# Reading a minibinder's interface with a divalent cation tolerance protein

The starting design is a 72-residue helical minibinder that meets its target, a divalent cation tolerance protein from Thermosporothrix, through its second and third helices. All structures and binding effects described here are computed, and none has been measured.

Target sequence: MTEETTGKSVINVVFTTDDEQEAWLISDELLNKRLISAVHVYSFRSRYWWKGELVSAQEWKVEAKTRVELYQEVEKRIKELHHYDTPEILAYPVERIHPRYKAWVEEETRQ

Starting binder sequence: DARLRQIERDLLELRARVAGNPDLVRIPSLVIEMVRNARENLEGAPKERKARTLAGLTEKVRKLVEREEASQ

Predicted structure:
């Protein structure tokens, strides 16, 4: 709907790592700094072409809700604690969101 | 195992350098726990992979500590 979309909006930030402990280290740092309101961490298997070969890997994905204004700081903190120098980090806007949930994300993240 | 022991020594030194910052000191403490767990519970190729990950993490921790010291 068109309810108050000006100003602040919520995003879903996603990053991945090949190490579960790193997923939690980064996630907990983001939560402790109030840069995100919640995380979902789950394992998945990936398969992709790399240098002419089909490679399989076990990875962990972290999805986190935050306000769009915090994206750059979230990205910076992920990069500071990720053992890859160029980790996969993506952000997706949340087009529709329950109003009470949106308020909660805003209340739990740094102003 | 020698690599993981060196990583642990480096992290202990880094933690000591930020002992006065309770928020920051938590980071090397957590990575030390990861190092100790790897030494106790992994062998062979999994241990070597973990050691490479932990070396990379340790360098990220070092940069955080150096930034904190520069801001003092």
């Amino acid at each position: 709907m068109t309810e108050e979309t000006t100003g602040k909006s919520v995003i879903n930030v996603v990053f991945t790592t090949d190490d579960e402990q790193e997923a939690w280290l980064i996630s907990d740092e983001l939560l402790n700094k109030r840069l995100i309101s919640a995380v979902h961490v789950y394992s998945f298997r990936s398969r992709y072409w790399w240098k002419g070969e089909l490679v399989s890997a076990q990875e962990w994905k972290v999805e986190a809700k935050t306000r769009v204004e915090l994206y750059q700081e979230v990205e910076k903190r992920i990069k500071e604690l990720h053992h890859y120098d160029t980790p996969e980090i993506l952000a997706y806007p949340v087009e529709r969101i329950h109003p009470r949930y949106k308020a909660w994300v805003e209340e739990e993240t740094r102003q | 195992d020698a690599r993981l022991r060196q990583i642990e020594r480096d992290l202990l030194e880094l933690r000591a350098r930020v002992a006065g910052n309770p928020d920051l000191v938590r980071i090397p403490s957590l990575v030390i726990e990861m190092v100790r767990n790897a030494r106790e519970n992994l062998e062979g190729a999994p241990k070597e992979r973990k050691a490479r990950t932990l070396a990379g993490l340790t360098e990220k921790v070092r940069k955080l500590v150096e930034r904190e010291e520069a801001s003092q």

On binder helix 2, Asp23 forms a salt bridge with target Lys33, while Ile27 and Leu30 rest against target Glu29 and Leu25. On helix 3, Lys50 pairs with target Asp19, Thr53 lies against target His83, and Leu57 meets target Leu81 and His83.

Farther along, binder Lys60 hydrogen-bonds to the backbone of target Lys79, His82 and Tyr84, leans on Glu80 and pairs with Asp85. Binder Leu64 and Arg67 both meet target Glu80, the arginine through a salt bridge that leaves it near the like charges of target Lys76 and Arg77.

Each variant is built on the best design so far and compared with it.

## 1. I27V

The I27V variant's predicted grip on the target is far looser than before. Binder Ile27, on helix 2, lies against target Glu29, and with valine the binder has no reliable placement. Valine keeps the branched, nonpolar shape but is one carbon shorter, so the lost reach may matter in this sequence context. The starting design stays.

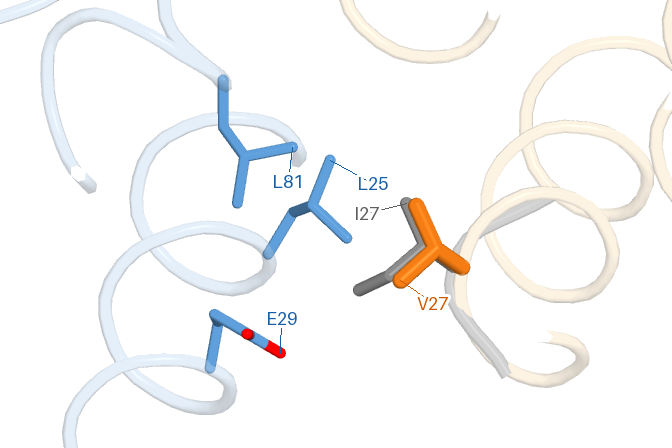
I27V near target Leu25, Glu29 and Leu81, with the variant overlaid on the earlier pose, the old side chain gray, the new one orange and target residues blue. Throughout, dashed lines are the polar contacts of just the one model drawn; the text goes by what most predictions agree on, which may be fewer bonds.

## 2. R26N/K50L/L64I

In the presence of R26N/K50L/L64I, predicted binding is greatly diminished. Beforehand, binder Arg26 grazes target Asn32, Lys50 pairs with target Asp19, and Leu64 rests on target Glu80. The variant has no dependable pose. Leucine cannot form the Asp19 salt bridge, which makes K50L a suspect, but three simultaneous substitutions cannot be judged separately. None is kept.

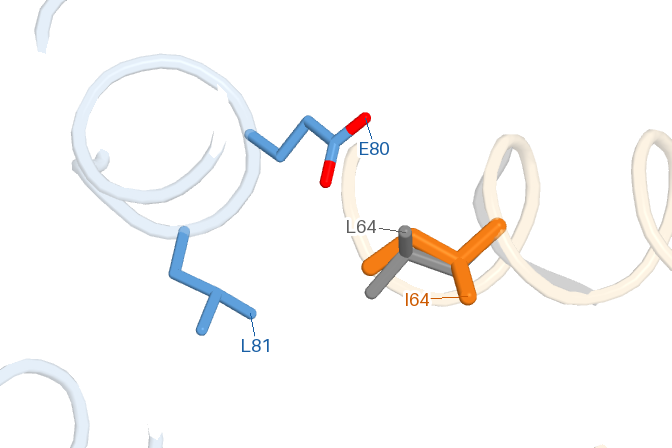
L64I beside target Glu80 and Leu81, with the variant overlaid on the earlier pose.

## 3. V35T

Let's talk about V35T. It is predicted to help binding. Binder position 35, on helix 2, makes no lasting contact with the target as either valine or threonine. The substitution trades a methyl group for a hydroxyl at nearly constant size, and the contacts do not explain the gain. V35T is carried forward.

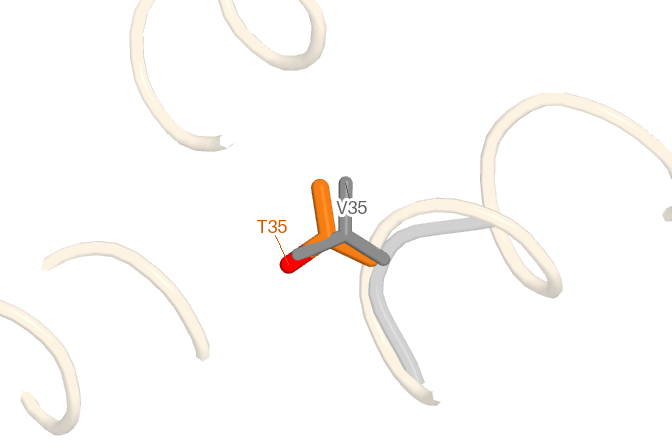
V35T, with no target residue close enough to be drawn.

## 4. L57H

The L57H variant suffers a large loss of predicted affinity. In the best design so far, binder Leu57 on helix 3 sits against target Glu22 and His83; with histidine, no convincing complex emerges. A flat, polar ring may fit this spot less well than an aliphatic side chain. Leu57 stays.

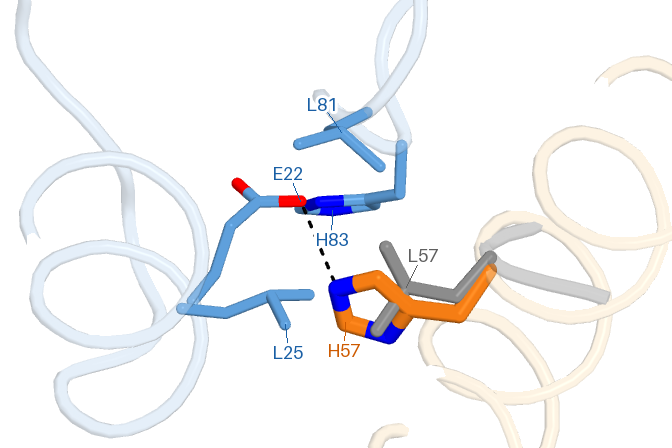
L57H among target Glu22, Leu25, Leu81 and His83.

## 5. R26K/K50M/G56S

The R26K/K50M/G56S variant's modelled grip is much looser than before. Binder Arg26 lightly brushes target Glu29 and Asn32, and Gly56 just reaches target His83. Lys50 does more, adding a hydrogen bond with target Gln21 to its Asp19 salt bridge.

The variant's position on the target is uncertain. Methionine approximates lysine's length without its charge, and serine adds bulk where glycine has no side chain. Either could contribute, and all three substitutions are dropped.

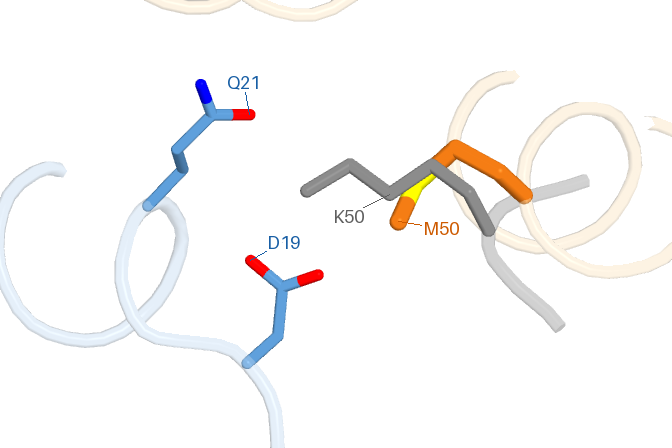
K50M beside target Asp19 and Gln21.

## 6. L30H

In the presence of L30H, computed binding appears sharply diminished. Binder Leu30 on helix 2 makes a nonpolar contact with target Leu25, and the histidine variant finds no trustworthy pose. With these particular neighbors, the more polar ring may be a poorer partner for that leucine. The substitution is set aside.

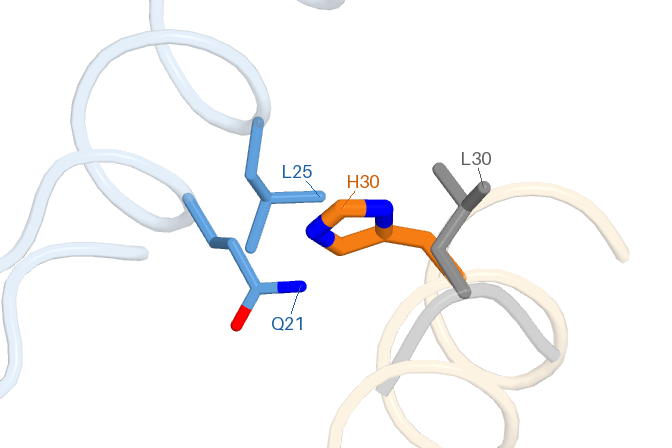
L30H near target Gln21 and Leu25, with the variant overlaid on the earlier pose.

## 7. K50L

Let's talk about K50L. It is expected to hurt binding severely. Leucine can supply neither the salt bridge to target Asp19 nor the hydrogen bond to target Gln21 that binder Lys50 provides, and the complex is no longer well defined.

This variant isolates a substitution from variant 2 and shows that it suffices for a large predicted loss. Together with the methionine in variant 5, it suggests that this site needs lysine's charged tip. Lys50 stays.

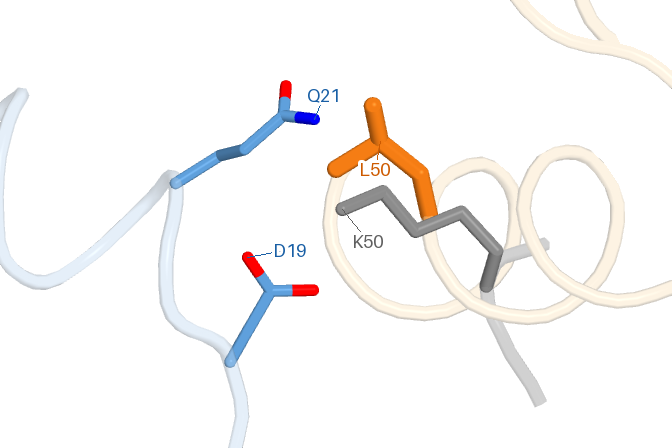
K50L beside target Asp19 and Gln21.

## 8. D23A

The D23A variant loses much of its predicted affinity. Binder Asp23, on helix 2, forms a salt bridge with target Lys33. Alanine removes the carboxylate, and the binder's placement becomes unreliable. The charge pair plausibly steadies this end of the helix on the target at this stage. Asp23 is retained.

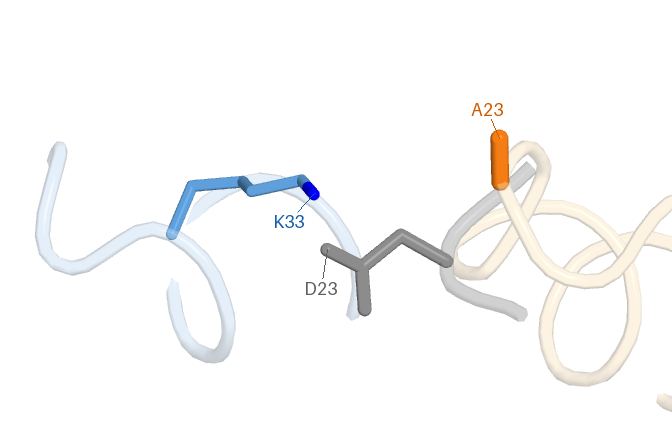
D23A near target Lys33, with the variant overlaid on the earlier pose.

## 9. N37D

The N37D variant's predicted grip is tighter than before. Binder Asn37, on helix 2, has no consistent contact with the target, whereas aspartate just reaches target Gln21. A carboxylate can accept a hydrogen bond from a glutamine amide, so the pairing is chemically reasonable, although so faint a contact may not explain the whole gain. N37D joins V35T in the best design so far.

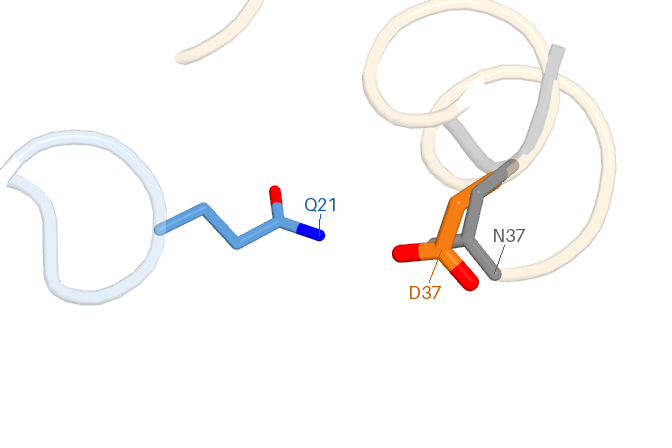
N37D beside target Gln21.

## 10. L12E/L30H/L57I

In the presence of L12E/L30H/L57I, modelled binding appears enhanced. Binder position 12, on helix 1, stays clear of the target. His30 rests on target Leu25, as Leu30 did. Leu57 has by now only glancing contacts with target Glu22, Leu25, Leu81 and His83, while Ile57 sits firmly against Glu22.

Unchanged binder residues gain contacts too: Arg26 with target Asn32, Ile27 with Glu29, and Val31 with Leu25. This suggests that helix 2 settles more closely onto the target.

Notice that L30H alone gives a large predicted loss in variant 6. Here it has two companions and Asp37 in the background, so its effect seems to depend on context. No single substitution can claim the gain, and all three are carried forward.

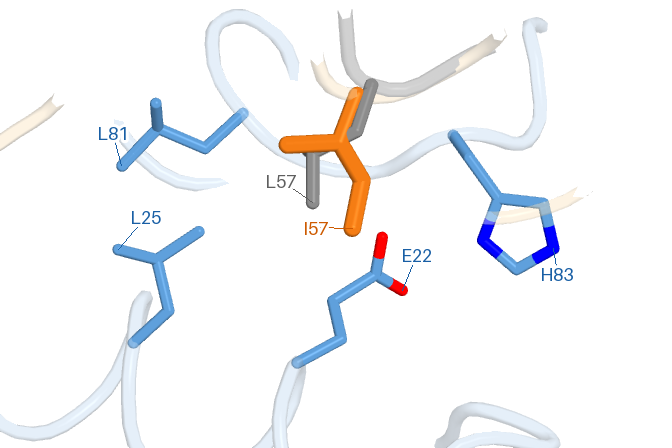
L57I among target Glu22, Leu25, Leu81 and His83.

## 11. I27V

Let's talk about I27V on this updated background. It is predicted to hurt binding badly. Binder Ile27 lies against target Glu29, and shortening it again leaves the binder without a credible pose. The substitutions adopted since variant 1 evidently do not make up for the smaller side chain. Ile27 stays.

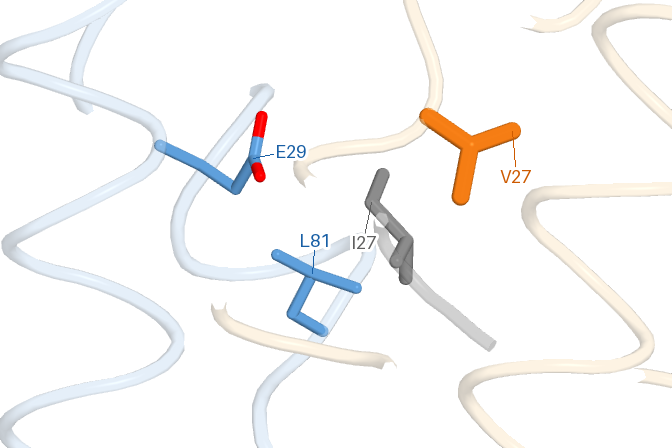
I27V near target Glu29 and Leu81, with the variant overlaid on the earlier pose.

## 12. G56A

The G56A variant shows a steep drop in computed affinity. Binder Gly56, on helix 3, skims target His83, and the alanine variant cannot be placed with confidence. Alanine usually favors a helix more than glycine does, so crowding near His83 is a likelier cause than a weakened helix. That reading also fits the serine in variant 5. Gly56 is kept.

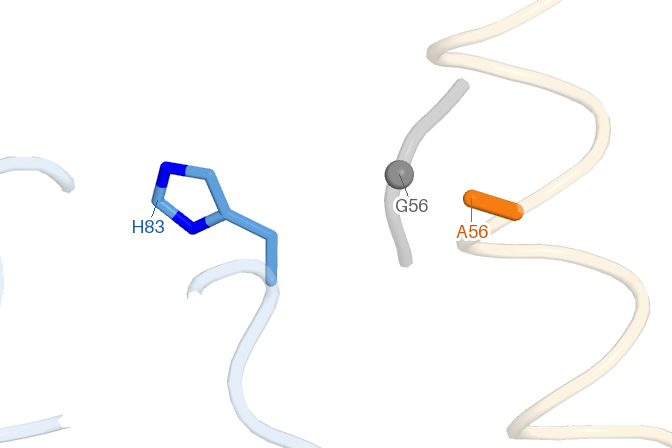
G56A beside target His83.

## 13. M34N

The M34N variant's expected grip is far looser than before. Binder Met34, on helix 2, lies across target Gln21 and Leu25; with asparagine, no clear binding arrangement remains. Methionine's long, flexible, nonpolar side chain probably covers this patch in a way that a short amide cannot. Met34 stays.

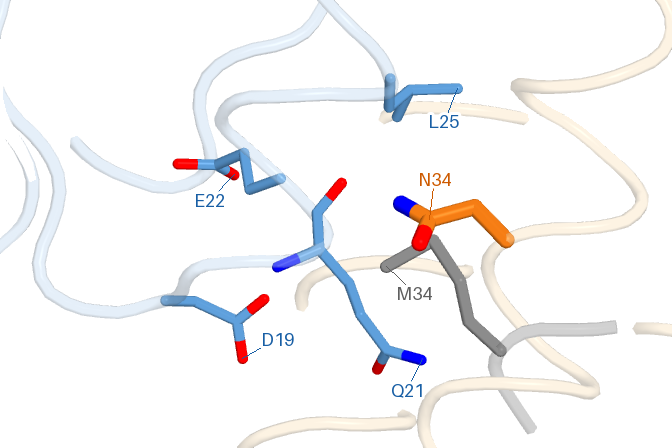
M34N near target Asp19, Gln21, Glu22 and Leu25, with the variant overlaid on the earlier pose.

## 14. E13D

In the presence of E13D, predicted binding appears essentially unaffected. Binder position 13, on helix 1, has no persistent target contact before or after. Shortening an acidic side chain away from the interface preserves its charge and apparently disturbs little. The best design so far keeps Glu13.

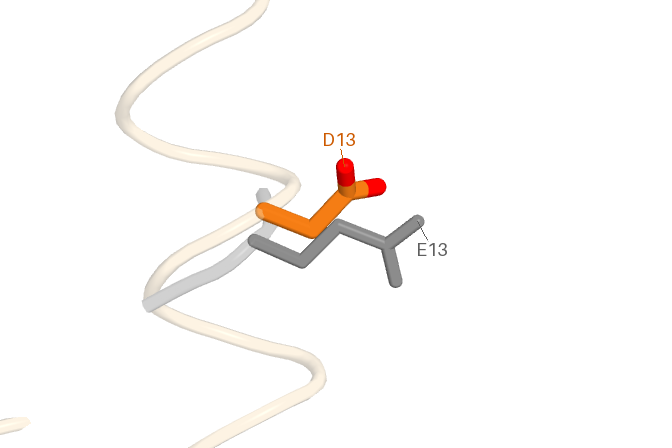
E13D, with no target residue near enough to be shown.

## 15. K60P

Let's talk about K60P. It is predicted to do serious harm to binding. Binder Lys60 hydrogen-bonds to the backbone of target Lys79, His82 and Tyr84 and lies along Glu80 and Leu81. Its ammonium group suits the backbone carbonyls exposed where a target helix gives way to a loop.

The proline variant has no reliable pose. Proline cannot donate those bonds and may also distort binder helix 3. It is not adopted.

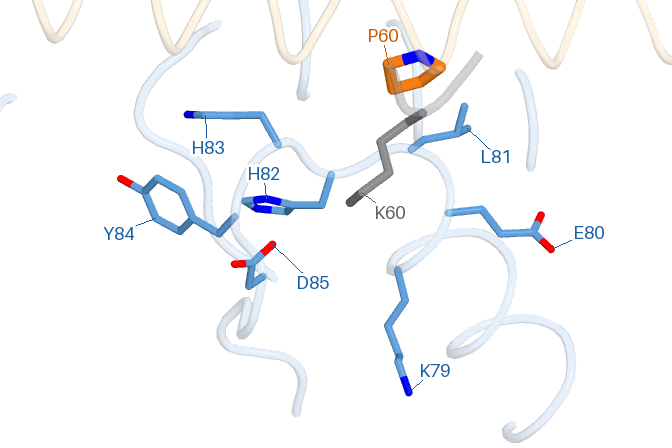
K60P beside the target stretch from Lys79 to Asp85.

## 16. K60S

The K60S variant loses predicted affinity, though less drastically than K60P. Binder Ser60 still touches target Leu81 and hydrogen-bonds to the backbone of His82. Gone are lysine's bonds to target Lys79 and Tyr84 and its contact with Glu80. A short hydroxyl seems able to do only part of the work of a long, charged donor. Lys60 stays.

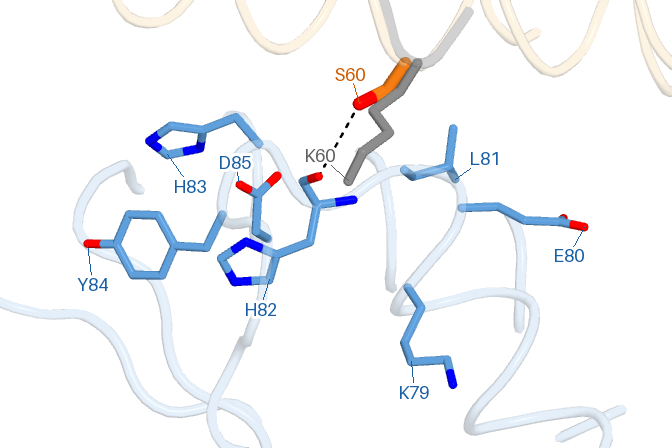
K60S beside the target stretch from Lys79 to Asp85.

## 17. A16G/I27V/R67E

The A16G/I27V/R67E variant's computed grip is much looser than before. Binder Ala16 on helix 1 has no regular target contact, Ile27 meets target Glu29, and Arg67 pairs with target Glu80. The variant yields no dependable complex.

Glycine may loosen helix 1, and Glu67 would replace an attraction with a repulsion. However, I27V alone already causes a large predicted loss on this background, so the cost of the other two is unknown. None is kept.

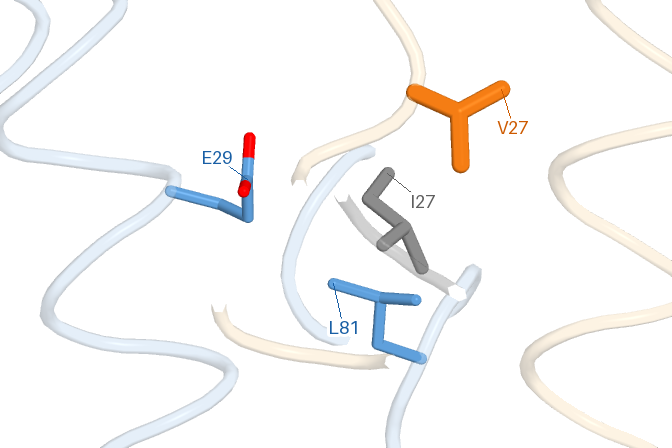
I27V near target Glu29 and Leu81, with the variant overlaid on the earlier pose.

## 18. I27V/E40R/P46E

In the presence of I27V/E40R/P46E, modelled binding appears about the same. Binder Val27 only brushes target Leu25, Glu29 and Leu81, where Ile27 sits firmly on Glu29. Binder positions 40, on helix 2, and 46, on helix 3, make no sustained target contact before or after.

Since I27V alone is predicted to be costly, one or both companions apparently compensate, though the contacts do not show how. With no net gain, the variant is not adopted.

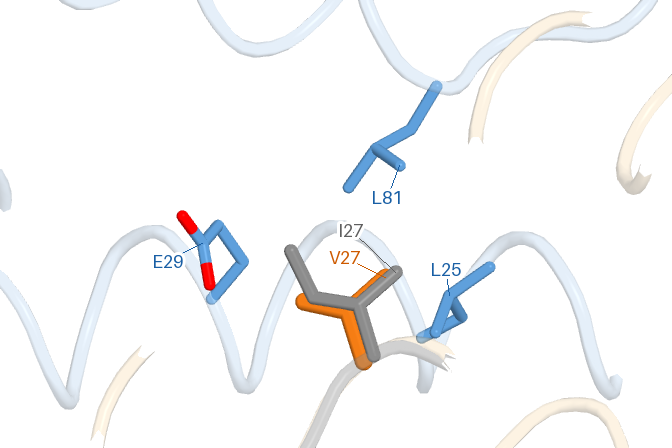
I27V among target Leu25, Glu29 and Leu81.

## The final design and what the target favors

The best design overall is variant 10, which carries L12E/L30H/V35T/N37D/L57I. Its predicted binding is far better than that of the starting design, and its interface is modelled with confidence.

Final binder sequence: DARLRQIERDLEELRARVAGNPDLVRIPSHVIEMTRDARENLEGAPKERKARTLAGITEKVRKLVEREEASQ

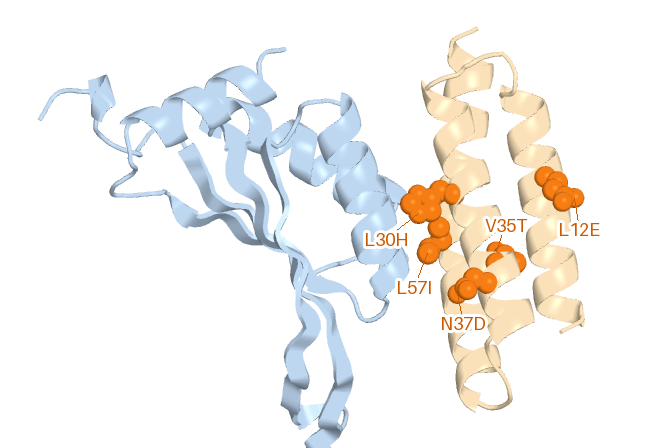
The whole final complex, with the target pale blue, the binder pale orange and the side chains that differ from the start as orange spheres.

On binder helix 3, the predictions favor long, positively charged hydrogen-bond donors: Lys50 for target Asp19 and Gln21, and Lys60 for the backbone of target Lys79, His82 and Tyr84. Between them, they favor glycine at position 56 near target His83 and an aliphatic side chain at 57 against target Glu22. Binder Thr53 meets target Asp19 and His83, and Leu64 and Arg67 meet Glu80, but none of these is tested alone.

On helix 2, the predictions favor covering target Leu25, here with binder His30, Val31 and the long nonpolar Met34. They also favor isoleucine at 27 against target Glu29, aspartate at 37, which hydrogen-bonds to target Gln21 in the final model, and threonine at 35 for reasons the contacts leave open. Binder Arg26 pairs with target Glu29 and rests on Asn32, despite the nearby like charge of Lys33. Asp23 is preferred to alanine where tested, although its salt bridge is not among the final contacts.

The changes to avoid, by these predictions, are nonpolar replacements for Lys50, serine or proline at 60, added bulk at 56, histidine at 57 and a short polar side chain at 34. Valine at 27 and histidine at 30 depend on the surrounding sequence: each is predicted to be costly when tried alone, yet acceptable in one combination.